# Reading a minibinder's interface with a universal stress protein

The surface this binder covers has two neighboring parts: the exposed edge of a beta strand, and a helix bearing both hydrophobic and acidic side chains. It belongs to a universal stress protein family protein from Eubacteriales. The 63-residue minibinder pairs its second strand with that edge and lays its helix against the target's.

Target sequence: MTDDIMVCVTQQRTCERLINKGAILKEKYGSNLYVIHVAKEGTDILGSKDEGNALEYLFDISKGVGADLTVLKSRDIVEAIAEFAVRKNIGHIILGEPPKEYKNEGIIAELKSKLPLCRFYIIPANELV

Starting binder: RPPHRPSATFRFPGPKGEVSVRVEFFAPPSLDEAAVRARALAWFDRMGRRLRRRFGPRFVTIN

The two are predicted to dock like this:
């Protein structure tokens, strides 16, 4: 595992705070920063009805901190995140606290099981506003 | 059978070096490949036009 950093973003309202957390770690470790958004099949980017505006917004923030951006439409959020982390040799994973509709899905536990060598930073919802 | 994973990568200069946007469309192998690819290419084209308009073009790779 490297000191490379992945920021997993799900919502437009919280993504800037998450990406800025990643930027802090990027400076600390002198490593690469990746922003990933997995849009579930049939949903819009960051939950926005205007996917183009959402993409421009997300890339503007990512570009400002020197992060590469990946937007992926997939049916399996956990597998997409885990596969990306392995493929990019990620050592640090930043996530926001899951939204209420995913609260009982165990996404964080499943990711930790799939990525036992990665360090997870789970940011509480009250710190993302 | 492997899933269908068409993608496009757009590369731009940034204040901290070159950065990229990759847009990827994942679909199960049971779906018709030509239909998946056509849908993905349309999406890549729409997103690419937005990125090019806002950030300027540099280099595009489609897979």
């Amino acid at each position: 595992m490297t000191d490379d950093i992945m920021v997993c973003v799900t919502q437009q309202r919280t993504c800037e705070r998450l990406i800025n957390k990643g930027a802090i770690l990027k400076e600390k470790y002198g490593s690469n920063l990746y922003v990933i958004h997995v849009a579930k099949e049939g949903t819009d980017i960051l939950g926005s009805k205007d996917e183009g505006n959402a993409l421009e917004y997300l890339f503007d923030i990512s570009k400002g901190v020197g992060a590469d951006l990946t937007v992926l439409k997939s049916r399996d959020i956990v597998e997409a995140i885990a596969e990306f982390a392995v493929r990019k040799n990620i050592g640090h994973i930043i996530l926001g606290e899951p939204p209420k509709e995913y609260k009982n899905e165990g996404i964080i536990a499943e990711l930790k099981s799939k990525l036992p060598l990665c360090r997870f930073y789970i940011i509480p919802a009250n710190e993302l506003v | 059978r492997p899933p269908h994973r068409p993608s496009a990568t757009f590369r731009f200069p940034g204040p901290k070096g070159e950065v990229s946007v990759r847009v990827e469309f994942f679909a199960p192998p049971s779906l018709d490949e030509a239909a998946v690819r056509a849908r993905a290419l349309a999406w890549f084209d729409r997103m690419g036009r937005r990125l090019r308009r806002r950030f300027g073009p540099r280099f595009v790779t489609i897979n």

All structures and binding changes here are a computational model's predictions, not experimental observations. Each design mutates the reference, meaning the best binder so far, and only mutations that improve on it are carried forward.

## 1. V19A and F55D

Problem: Binder strand residue V19 touches target F59, K63 and G66, while helix residue F55 rests against target E56, F59 and D60. What do V19A and F55D do?

Solution: The pair is predicted to be strongly deleterious. A19 reaches only F59, D55 has no lasting contact, and the binder shifts, losing its S20 hydrogen bonds. Uncovering an aromatic ring and bringing aspartate toward an acidic helix could both contribute.

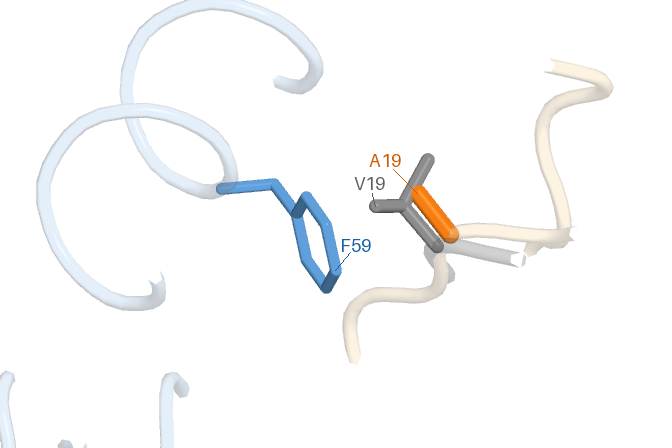
V19A beside target F59, with the old binder laid onto the new pose, the old side chain gray, the new one orange and the target residue blue. Throughout, dashed lines are the polar contacts of just the one model drawn; a bond that most other predictions lack is treated as absent in the text.

## 2. E24Y and F26T

Problem: Binder E24 makes backbone hydrogen bonds with target V71 and K73 and touches L72. Binder F26 also pairs with K73. How do E24Y and F26T fare?

Solution: They are predicted to be strongly deleterious. The backbone bonds survive and Y24 adds contact with target T70, so the contacts leave the loss unexplained.

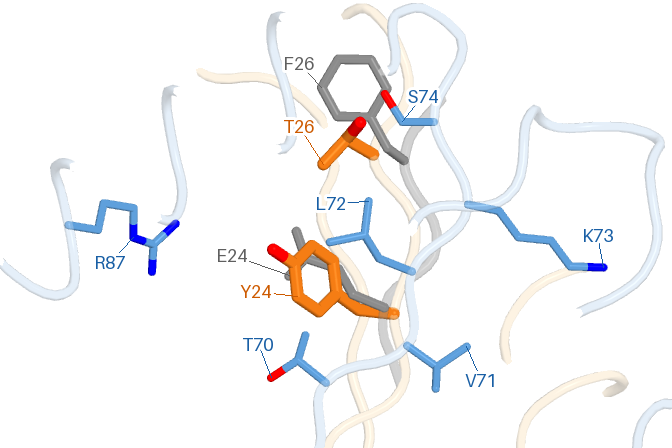
E24Y and F26T with target T70, V71, L72, K73, S74 and R87.

## 3. S20R and M47Q

Problem: Binder S20 hydrogen-bonds to target strand residues D68 and L69, and binder M47 lies against target helix residues E51, G52 and L55. What follows from S20R and M47Q?

Solution: The predicted effect is strongly deleterious. R20 forms a salt bridge with D68, but Q47 retains only L55. Poorer packing between the helices may outweigh the new charge pair, though neither mutation is tested alone.

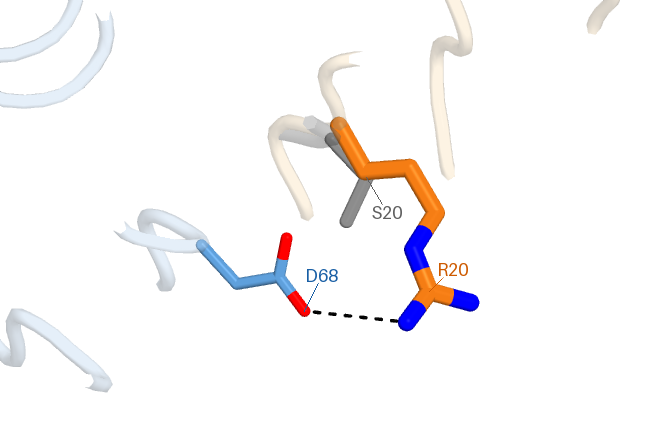
S20R beside target D68.

## 4. R5Y

Problem: In a binder loop, R5 forms a salt bridge with target E83, close to the target's positive R87. What happens with R5Y?

Solution: This mutation is predicted to be strongly deleterious. Y5 only grazes E83, and contacts along the binder helix rearrange. The rigid ring may fit poorly here, but the contacts do not settle the cause.

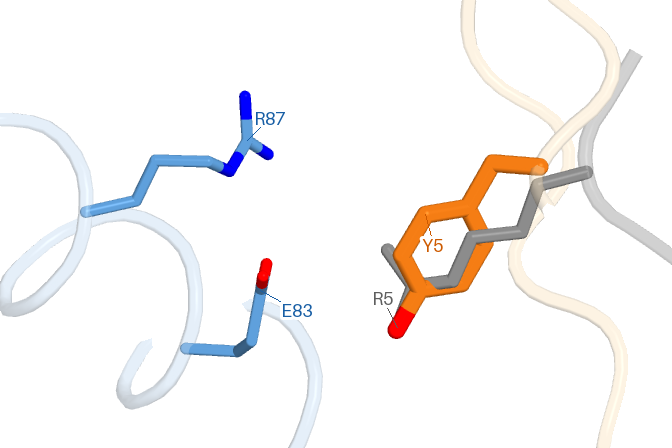
R5Y with target E83 and R87.

## 5. V23A and F55V

Problem: Binder strand residue V23 brushes target V71, while binder F55 covers target E56, F59 and D60. What is the effect of V23A with F55V?

Solution: Together they are predicted to be strongly deleterious. A23 still brushes V71, but V55 scarcely reaches F59. Losing the ring's broad coverage is a plausible cause, although V23A may share the blame.

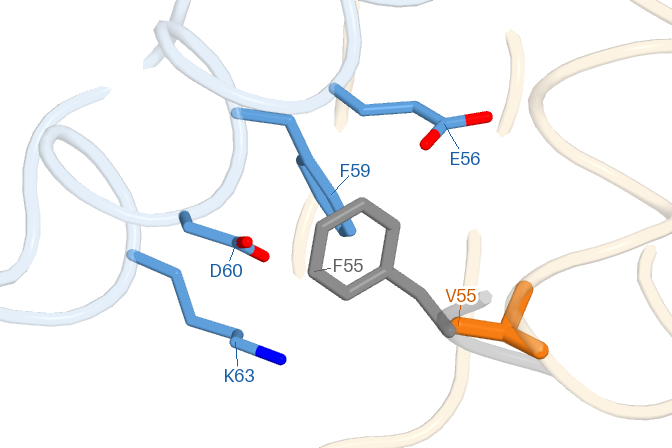
F55V with target E56, F59, D60 and K63.

## 6. F26I

Problem: At the end of the binder's pairing strand, F26 meets target K73 through a backbone hydrogen bond. What does F26I do?

Solution: F26I is predicted to be beneficial, and this design becomes the reference. I26 keeps the bond and adds packing against target S74. Isoleucine's branched, hydrophobic side chain suits strands and probably fits this spot better than a ring.

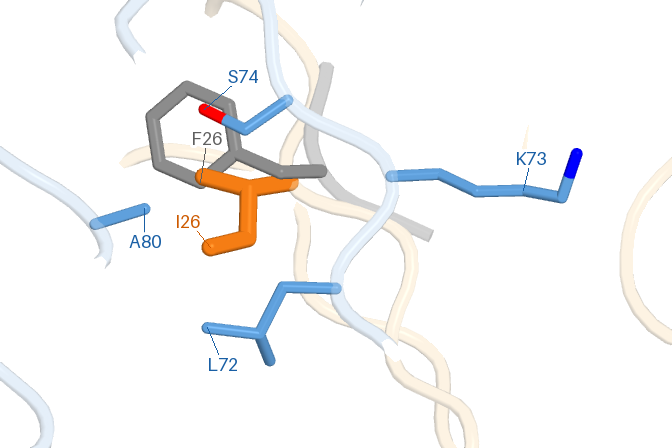
F26I with target L72, K73, S74 and A80.

## 7. R5E and L51M

Problem: Binder R5 pairs with target E83, and binder helix residue L51 touches target L55. How does a design with R5E and L51M compare?

Solution: The combination is predicted to be strongly deleterious. M51 extends to target E56 and F59 as well as L55, while E5 finds no stable partner. Repulsion from E83 may be responsible, but the methionine's part is not isolated.

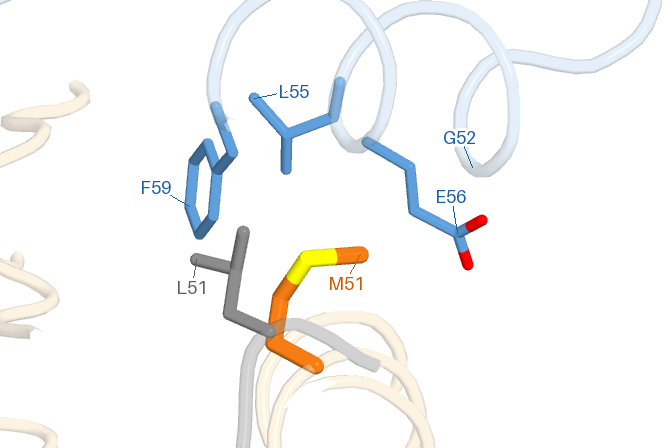
L51M with target G52, L55, E56 and F59.

## 8. I26W and R54N

Problem: Binder I26 contacts target K73 and S74, and binder helix residue R54 forms salt bridges with target E56 and D60. What comes of I26W and R54N?

Solution: A strongly deleterious effect is predicted. W26 touches target E41, K73 and R75 but loses the backbone bond, and N54 makes just a hydrogen bond to E56. Frayed strand pairing and lost charge attraction are both likely costs.

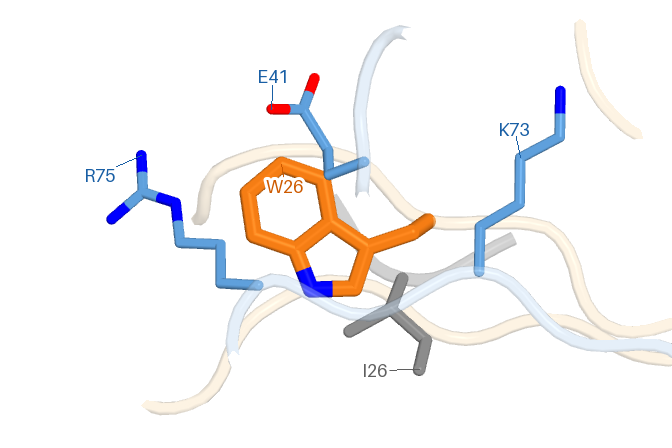
I26W with target E41, K73 and R75, the old binder laid onto the new pose.

## 9. S20V

Problem: Binder S20 bonds to target D68 and L69 through its backbone, and to D68 through its hydroxyl. Does S20V change the picture?

Solution: It is predicted to be neutral, so serine stays. V20 preserves the backbone bonds and rests against D68, suggesting that the hydroxyl is dispensable.

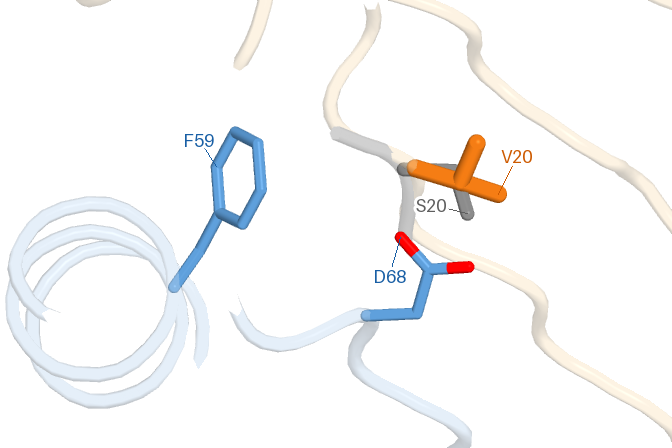
S20V with target F59 and D68.

## 10. R22K

Problem: Binder R22 pairs its backbone with target L69 and V71 and sits near the like charge of target R87. How does R22K fare?

Solution: The swap is predicted to be strongly deleterious. K22 keeps the pairing, but binder W43 loses target I45, and binder R50 loses its salt bridge to target D50. Those distant changes may matter, as the local contacts offer no explanation.

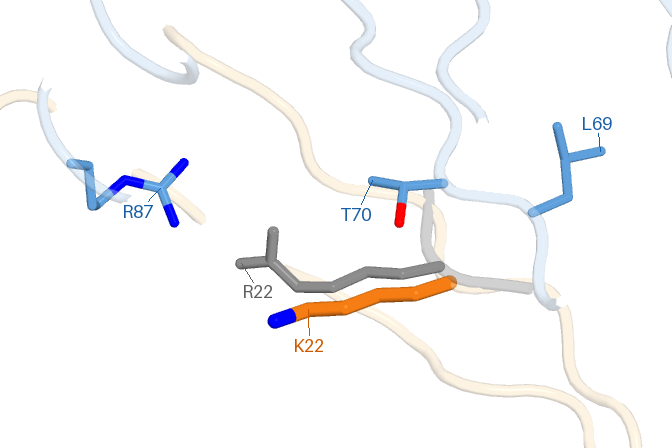
R22K with target L69, T70 and R87.

## 11. R22F and F25I

Problem: Binder R22 bonds to the backbone of target L69 and V71, and F25, further along the binder strand, leans on target K73. What about R22F with F25I?

Solution: The pair is predicted to be beneficial, and both join F26I in the reference. F22 keeps the backbone bonds and lies across target T70 and L72, while I25 only skims K73. The ring's added packing may drive the gain, but neither mutation can be credited alone.

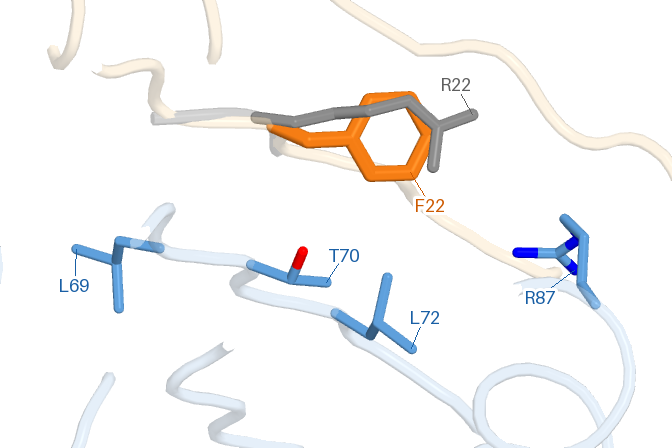
R22F with target L69, T70, L72 and R87.

## 12. F59E

Problem: The binder has its own F59, on its third strand, with no persistent target contact. What does F59E do?

Solution: The prediction is neutral, and the reference stands. E59 also makes no lasting contact, so this position probably contributes little to the interface.

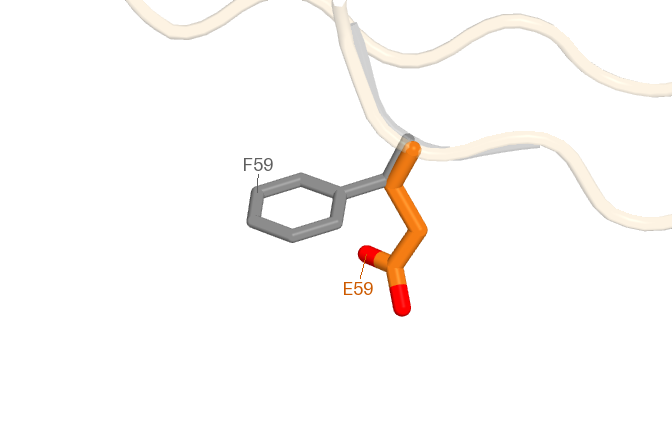
Binder mutation F59E, with no target residue near enough to draw.

## 13. V21D and E24L

Problem: Binder V21 nestles against target F59 and L69, while binder E24 pairs with target V71 and K73 and touches L72. What results from V21D and E24L?

Solution: These mutations are predicted to be strongly deleterious. The binder cannot be placed reliably, so its new contacts are unknown. Burying aspartate's charge against hydrophobic residues is a likely problem, though E24L may contribute.

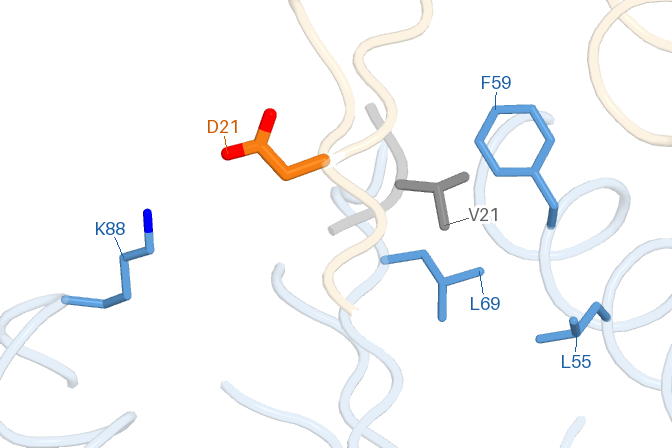
V21D with target L55, F59, L69 and K88.

## 14. V23Y

Problem: Binder V23 makes only glancing contact with target V71. How does the larger side chain of V23Y fare?

Solution: It is predicted to be deleterious, though less severely than the earlier losses. Y23 presses against target L55 and V71. The ring may crowd the space between strand and helix, a reminder that added contact need not improve fit.

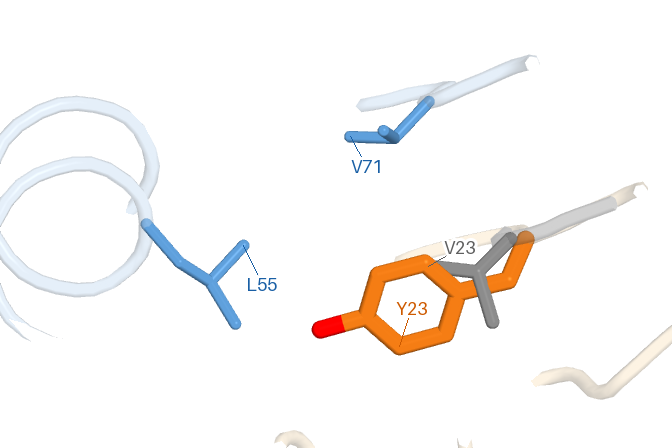
V23Y with target L55 and V71.

## 15. F12Y

Problem: On the binder's first strand, F12 touches target F59. Does the hydroxyl added by F12Y matter?

Solution: The mutation is predicted to be neutral and is not kept. Y12 holds the same contact, which suggests that the ring does the work.

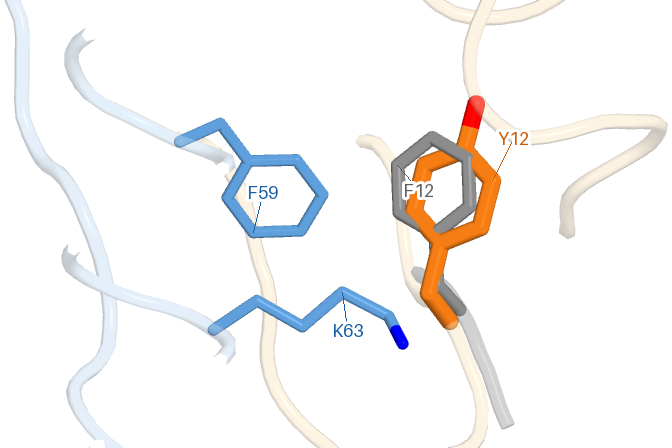
F12Y with target F59 and K63.

## 16. R5M

Problem: Binder R5 still forms its salt bridge with target E83, near target R87. What happens with R5M?

Solution: A neutral effect is predicted, so arginine stays. M5 has no stable target contact, implying that the bridge is dispensable in this reference. Its loss alone therefore may not explain the R5Y and R5E designs, which start from earlier references.

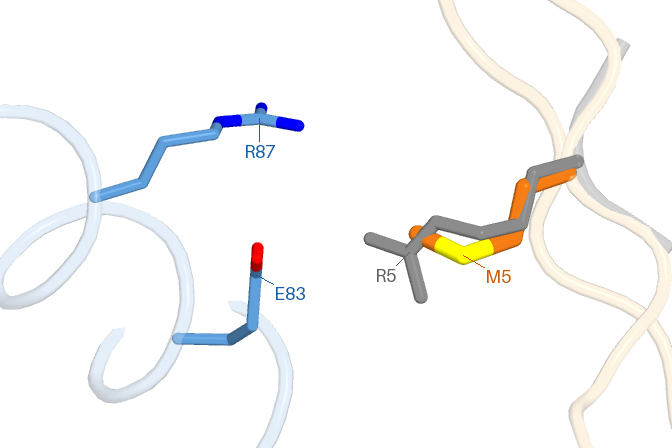
R5M with target E83 and R87.

## The best design

The best design carries R22F, F25I and F26I, a set predicted to be strongly beneficial relative to the start.

Final binder: RPPHRPSATFRFPGPKGEVSVFVEIIAPPSLDEAAVRARALAWFDRMGRRLRRRFGPRFVTIN

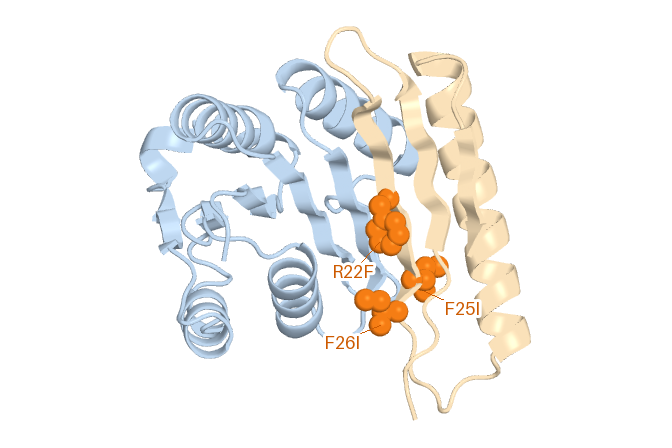
The final complex, with the target pale blue, the binder pale orange and side chains that differ from the start as orange spheres.

## What this target wants

The predictions favor a binder strand whose backbone pairs with target L69, V71 and K73 through positions 20, 22, 24 and 26. Position 20 accepts serine or valine, and isoleucine is the best residue tried at 26. Phenylalanine at 22 is favored together with isoleucine at 25. Glutamate remains at 24, though its replacements are tested only in pairs.

They also favor hydrophobic cover over target L55 and F59, supplied by binder V19, V21, M47, L51, F55 and an aromatic ring at 12. Binder W43 spans target I45, V71 and K73, while the binder's positive R50 and R54 meet the acidic target residues D50, E56 and D60.

Single mutations argue against tyrosine at binder positions 5 and 23 and lysine at 22. With less certainty, paired mutations argue against acids at 5, 21 and 55, smaller side chains at 19 and 55, glutamine at 47, tryptophan at 26 and removing the positive charge at 54.